How does an antibody grip a surface on which positive charges, polar groups and greasy patches sit side by side? That is the problem posed by this site on the bacterial toxin RelG, which spans helices, a strand and a loop near the N-terminus. Its lysines and arginines offer both charged tips and hydrocarbon stems, and any polar group we bury has to give up its water.

Here is the target: MRAQGHPWKLEFRAGAQRALEGLAQRNPHIASKLIQKIQWLRKNVDSIRHEKLRGREEYSLHFGQYRVLYELDWTQQRIVIVRVGAHNAAYRG

And here is our starting antibody Fv: VH: EVQLVESGAEVVKPGASVKMSCKASGYTLTNRYMHWIKQTPGQGLEWIGAINLGSGGTSYTQKFKVKATLTSDKSSSTAYMQLSSLTSEDSAVYFCARYYTSDDDYFWYWGQGTSVTVSS VL: DIVMTQSPASLTVSLGQRATISCRASKSSSGIVPFLPHWYQQRPGQPPKLLIYLAHNLASGVPARFNGSGSGTDFTLNIHPVEEEDAATYYCQHELNNLYTFGSGTKLEIK

This is the structural model for those sequences.
Amino acid sequence: MRAQGHPWKLEFRAGAQRALEGLAQRNPHIASKLIQKIQWLRKNVDSIRHEKLRGREEYSLHFGQYRVLYELDWTQQRIVIVRVGAHNAAYRG
Amino acid sequence: EVQLVESGAEVVKPGASVKMSCKASGYTLTNRYMHWIKQTPGQGLEWIGAINLGSGGTSYTQKFKVKATLTSDKSSSTAYMQLSSLTSEDSAVYFCARYYTSDDDYFWYWGQGTSVTVSS
Amino acid sequence: DIVMTQSPASLTVSLGQRATISCRASKSSSGIVPFLPHWYQQRPGQPPKLLIYLAHNLASGVPARFNGSGSGTDFTLNIHPVEEEDAATYYCQHELNNLYTFGSGTKLEIK
């Protein structure tokens, strides 16, 4: 079991970054809360029960009607934010 | 109430080492990172590194990898930083700090600082 | 790495007026943590105190006259109306994948 001297690294796919930037223009309050939730996820990776999407490698994090899809790289201790969006239907496999 | 109490001021000679402490009290801070920050009048605030008080795992900024050594004593909730091969450039105030975040909030708790003066 | 520039280095503001302090990233980094700086106040002889986190959020117990704004690479801390107790040095700071970088600081004097 590896000792962890720092929280995991965080990366965004281009589409996820653009979606979050667009949300920040329309509703900065919600965008700030989503970022806060993502930072909480990154800093608590070992203690969170990650919700895996059926038949996919991605996990989901919920905030109201918004979903954040992410991948975990345990070898590099890295979280990749794959998609940010509303509507649950976009995430069903 | 969370409180971080650092050890007292140090006046030391060039080439020596110094070891300072940061004791957490109030709420239990296990499994969380203790950060160390250097402050000088000319260079402002510089992050040195962090230690996970639960696991003992450490990380350092490249500049401080050789200069600083972080350790901890989990039973006493105390973190330590040792600075080696001191020069006048190491004269500074050194803070320990710890963040806490939740769904709704974001906190940074800072110690009062340890003044180190390297004087020939 | 992202270079963070804070300006001005110092300013003097009359009581009751507005102080505006800037924090700018060298560029927006594609594919990494968004630049959302925190803002700290440091009075002489004290440790830094968090004012604003993630660019826009007022920290608990901080008066509403402090306001963080901006987007992309350009962020500001506004203090309005300025009060005598606001005389301090102000720092922006960001975390980029576990690297913590502070701005050079802005000293605010009240006159």

HC and LC mark the antibody's heavy and light chains, each numbered sequentially, and residues without either label belong to the target. All the structures and changes in binding we discuss come from prediction, with nothing measured. We compare each variant with the current lead, which at first is the starting design.

## HC D103E

We begin in CDR-H3 with HC D103E, and predicted binding is stronger. The aspartate forms a salt bridge with target K37. Glutamate keeps that bridge and also rests against W40, so its extra methylene probably lets one side chain serve both neighbours. Two hydrogen bonds disappear elsewhere, from HC R32 to N44 and from LC G31 to the F12 backbone, but the variant still becomes the current lead.

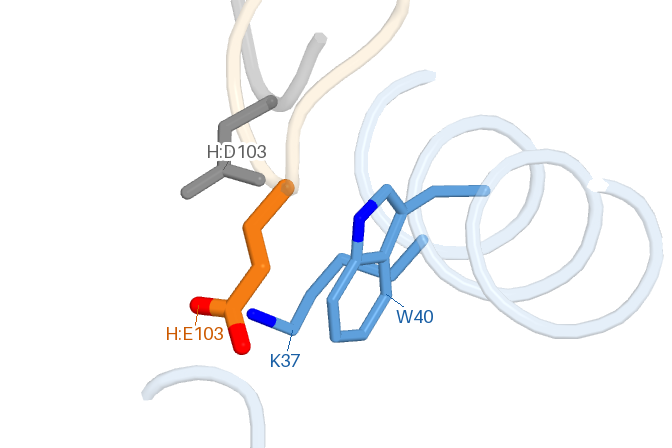
HC D103E beside K37 and W40, with the old side chain in gray, the new one in orange and target residues in blue. Dashes in these pictures mark polar contacts in a single prediction; the text goes by what most predictions agree on, which may be fewer bonds.

## HC G57Y

With HC G57Y, in CDR-H2, predicted binding is weaker. The glycine only grazes the target's N-terminal loop, whereas tyrosine lies against G5, H6 and P7. But HC Y33 gives up its contacts with H6, shifting its hydrogen bond to the G5 backbone, and HC S59 loses its own bond to that backbone. The new ring seems to compete with residues already holding this loop. We keep the glycine.

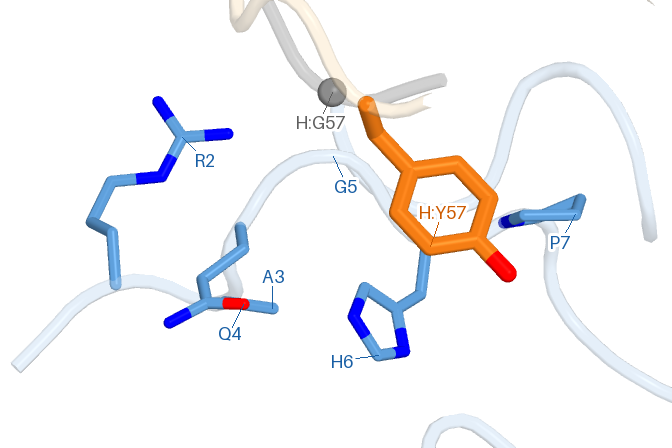
HC G57Y and the target loop from R2 to P7.

## LC N98D

LC N98D, in CDR-L3, makes the antibody less likely to bind, by the model. The asparagine hydrogen-bonds to target H6, R42 and the P7 backbone. Aspartate still touches P7 and gains a salt bridge with K9, but all those hydrogen bonds go, as does the one from HC S59 to G5. An amide can both donate and accept, while a carboxylate only accepts, which may explain the poor trade.

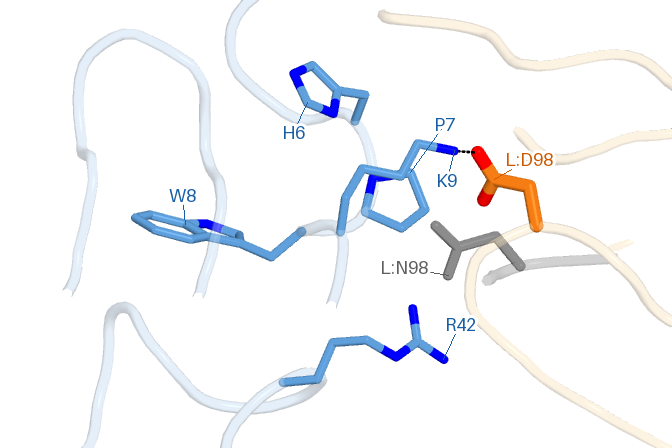
LC N98D with target H6, P7, W8, K9 and R42.

## HC E103L

Back in CDR-H3, HC E103L weakens predicted binding. Leucine preserves the contact with target W40 but cannot form the salt bridge to K37. Taken together, aspartate, glutamate and leucine suggest that this position benefits from both charge and reach. Glutamate supplies both, and it stays.

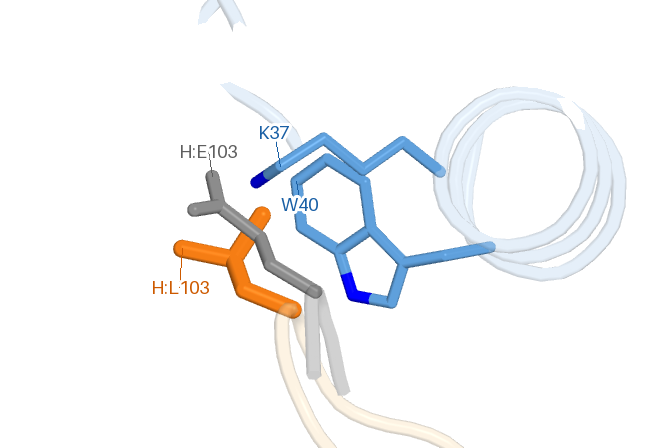
HC E103L next to target K37 and W40.

## HC Y99N

For HC Y99N, predicted binding is much weaker. In the current lead, this CDR-H3 tyrosine leans against target K43. With asparagine, the model cannot place the antibody reliably, so we have no new contacts to interpret. A small amide may simply be unable to do the work of the whole tyrosine side chain.

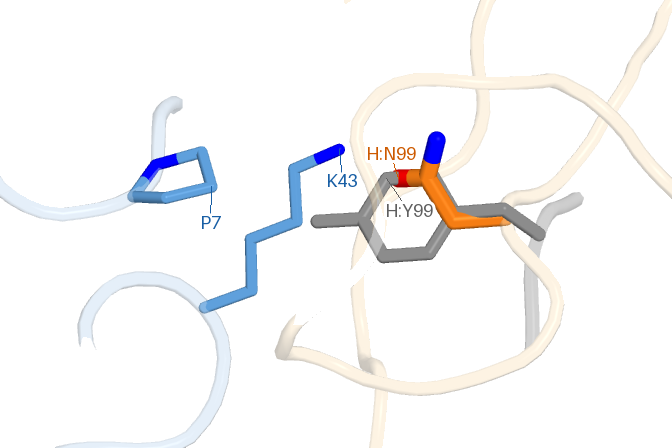
HC Y99N, laid onto the current lead's pose, with target P7 and K43.

## LC N98E

LC N98E gives a variant that is less likely to bind, by the model. Glutamate touches target P7 but makes none of the asparagine's hydrogen bonds, and HC S59 again lets go of G5. New contacts from LC E95 to Q39 and from LC N97 to L10 do not compensate. Acids of both lengths fall short, so the neutral amide appears to matter, even among basic neighbours.

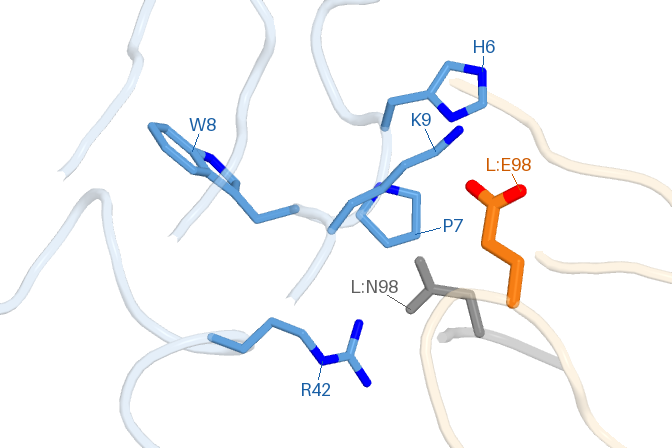
LC N98E with target H6 through K9 and R42.

## HC T101I

HC T101I, in CDR-H3, strengthens predicted binding. The threonine hydrogen-bonds to target Q36 and touches W40 and K43. Isoleucine gives up that bond and nestles against Q36, Q39, W40 and K43 together. Three of these are polar residues, but their carbon stems and the tryptophan ring plausibly form a hydrophobic seat. Hydrogen bonds also appear from LC G31 to Q17 and from LC N57 to K33. This variant is now the current lead.

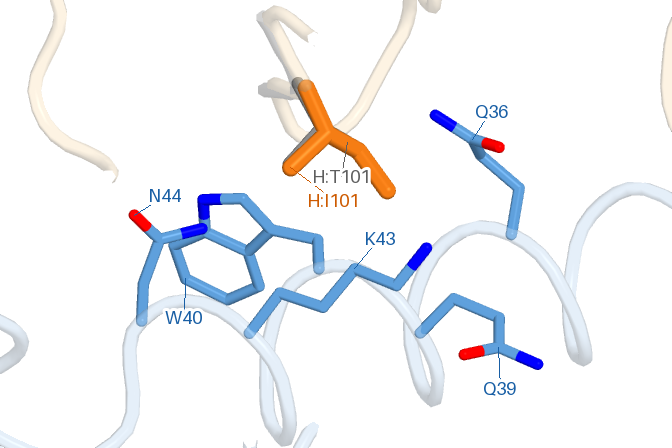
HC T101I among target Q36, Q39, W40, K43 and N44.

## HC S102W

Next door, HC S102W leaves the antibody far less likely to bind, by the model. The serine uses its backbone to hydrogen-bond with target Q36. The tryptophan variant yields no trustworthy arrangement of the complex, so the cause is uncertain, though such a bulky ring may crowd the loop where it meets the helix. Serine stays.

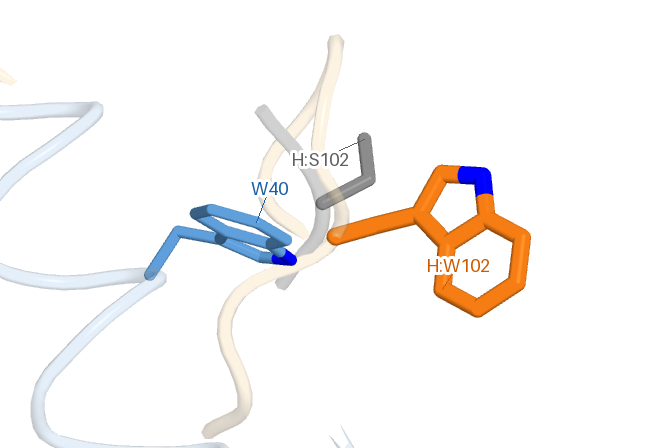
HC S102W, superimposed on the current lead's pose, near target W40.

## HC Y33F

When we make HC Y33F in CDR-H1, predicted binding is stronger. The tyrosine covers target G5, H6 and P7 and hydrogen-bonds to the H6 backbone. Phenylalanine covers the same stretch without that bond, and the link from LC G31 to Q17 also drops out. The contacts alone do not explain the gain; perhaps burying the hydroxyl costs more than its bond repays. We carry this substitution forward in the current lead.

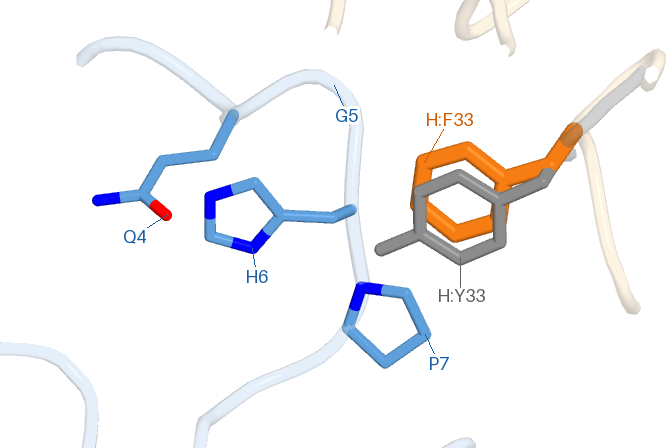
HC Y33F against target Q4, G5, H6 and P7.

## HC D105F

Predicted binding is weaker with HC D105F, in CDR-H3. The aspartate's backbone hydrogen-bonds to target Q36, whereas phenylalanine merely brushes that residue, and HC E103 loses some contact with K37. Since the missing bond involves the backbone, the substitution probably acts by shifting the loop. We retain the aspartate.

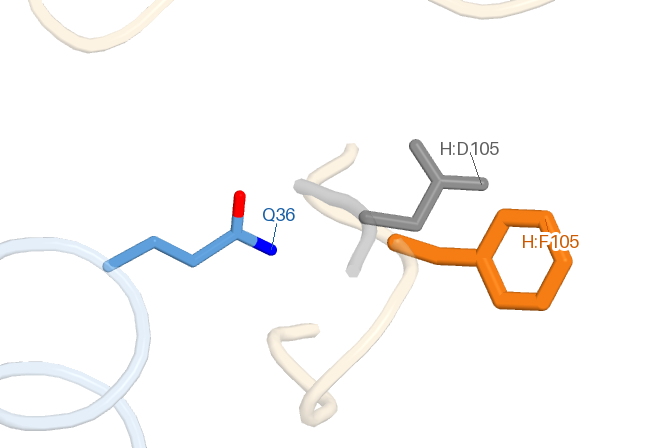
HC D105F near target Q36.

## HC G57Y with HC F33 present

We return to HC G57Y, now in the updated lead, and predicted binding is much weaker. As before, tyrosine reaches target G5, H6 and P7, where glycine makes little contact. HC N52 gains a hydrogen bond to the G5 backbone, but HC S59 loses its own, and HC F33 comes away from G5. In both backgrounds, the added ring appears to displace more useful contacts.

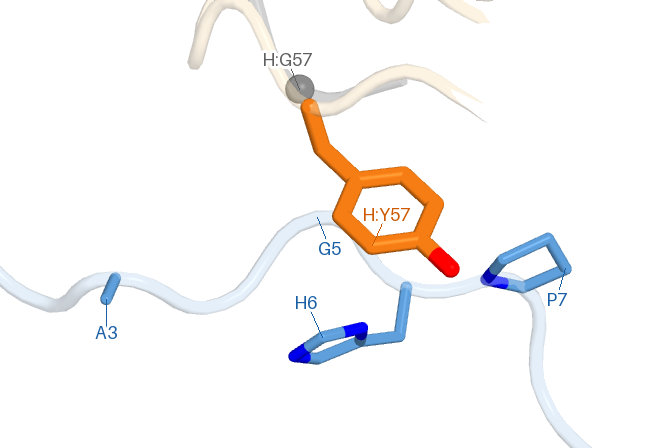
HC G57Y with target A3, G5, H6 and P7.

## HC I101S

HC I101S makes the variant less likely to bind, by the model. Serine hydrogen-bonds to target N44 through both backbone and side chain, but abandons isoleucine's contacts with Q36, Q39, W40 and K43. Isoleucine thus outperforms both threonine and serine, suggesting that filling this spot matters more than hydrogen bonding here.

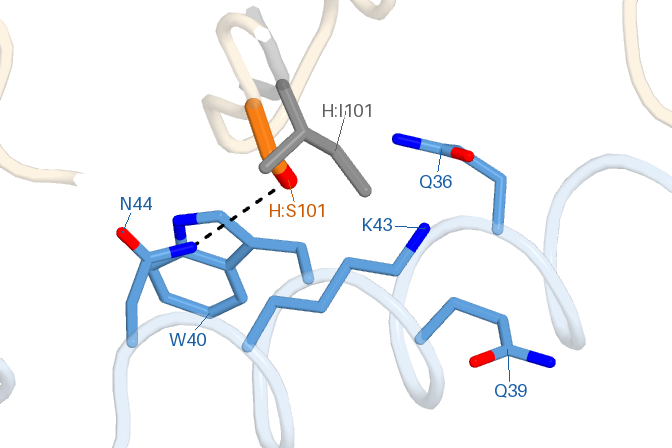
HC I101S with target Q36, Q39, W40, K43 and N44.

## HC Y99F

With HC Y99F, predicted binding becomes far weaker. The ring still lies against target K43, so the local contacts do not account for the drop. Farther away, HC S59, LC P34 and LC Y53 lose contacts with G5, A24 and Q36, respectively. Since neither asparagine nor phenylalanine can stand in, ring and hydroxyl may both help position the interface. Notice that the same chemical change has the opposite effect at HC position 33.

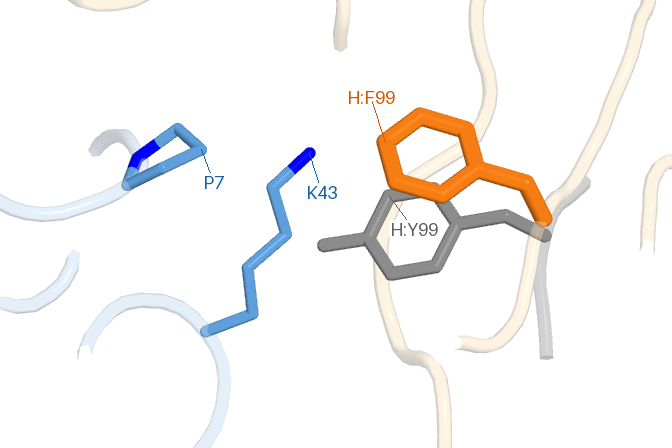
HC Y99F beside target P7 and K43.

## LC I32V

LC I32V, in CDR-L1, leaves predicted binding essentially unchanged. The isoleucine hardly reaches target Q17, while valine hydrogen-bonds to it through the backbone. LC G31 gains bonds to F12 and Q17, but LC P34 loses contact with A24. These shifts may roughly cancel, and we stay with the current lead.

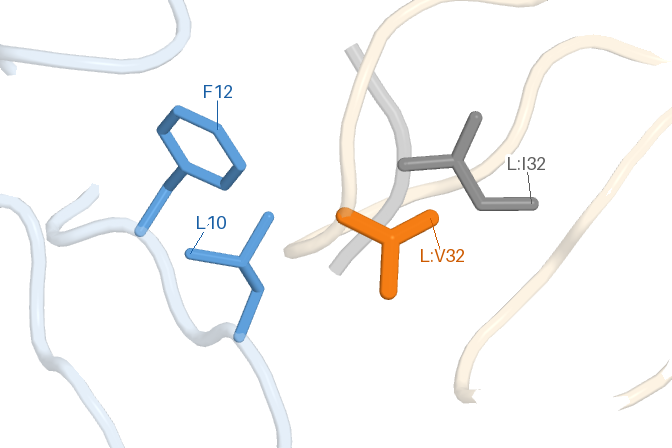
LC I32V near target L10 and F12.

## HC N52L

HC N52L, in CDR-H2, is much less likely to bind, by the model. The asparagine only skims target A3 and Q4. Leucine makes contact with G5, and once more the hydrogen bond from HC S59 to the G5 backbone disappears. A hydrophobic group may be disturbing this polar contact, although that alone hardly explains so large a drop.

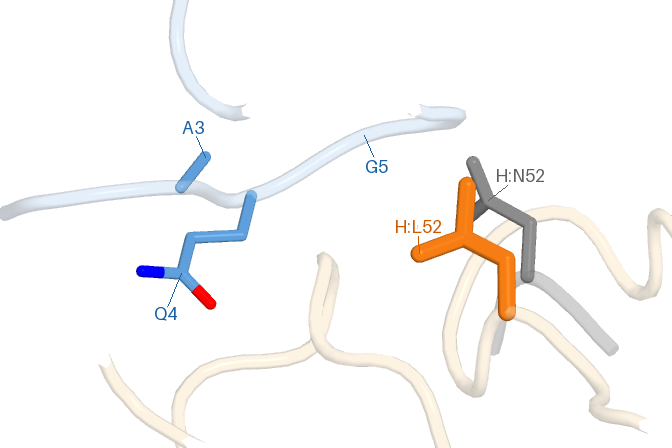
HC N52L alongside target A3, Q4 and G5.

## What this target wants

The best design carries HC Y33F+D103E+T101I. Its predicted binding is much stronger than the starting design's, and its interface is modelled with confidence.

Here is its sequence: VH: EVQLVESGAEVVKPGASVKMSCKASGYTLTNRFMHWIKQTPGQGLEWIGAINLGSGGTSYTQKFKVKATLTSDKSSSTAYMQLSSLTSEDSAVYFCARYYISEDDYFWYWGQGTSVTVSS VL: DIVMTQSPASLTVSLGQRATISCRASKSSSGIVPFLPHWYQQRPGQPPKLLIYLAHNLASGVPARFNGSGSGTDFTLNIHPVEEEDAATYYCQHELNNLYTFGSGTKLEIK

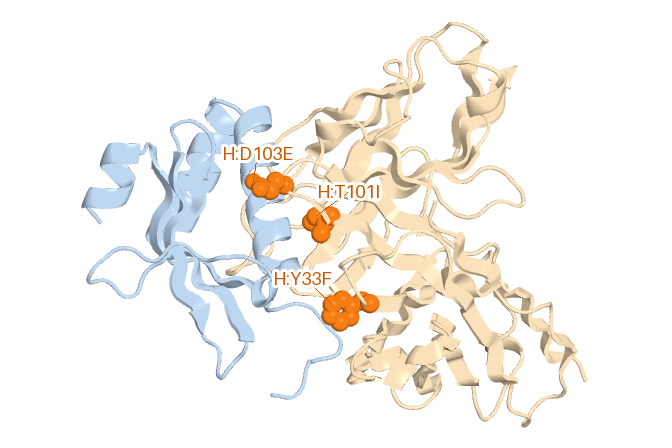
The whole final complex, with the target in pale blue, the antibody in pale orange and the side chains that differ from the start as orange spheres.

Along the helix from Q36 to K43, the predictions favor hydrophobic isoleucine at HC 101, a long acidic side chain at HC 103 to reach both K37 and W40, and a complete tyrosine at HC 99 against K43. They also favor keeping HC S102 and HC D105, whose backbones bond to Q36.

At the N-terminal loop, they favor a plain aromatic ring at HC 33 and a neutral amide at LC 98, with HC S59 bonded to the G5 backbone. Further support comes from residues we do not vary: LC E95 pairs with R42 and K43, and LC P34, LC L36 and LC L54 gather around I35.

What the predictions disfavor is a large ring at HC 57, 102 or 105, leucine at HC 52 or 103, serine at HC 101, and an acid at LC 98. On this surface, they reward a new contact mainly when the useful ones around it survive.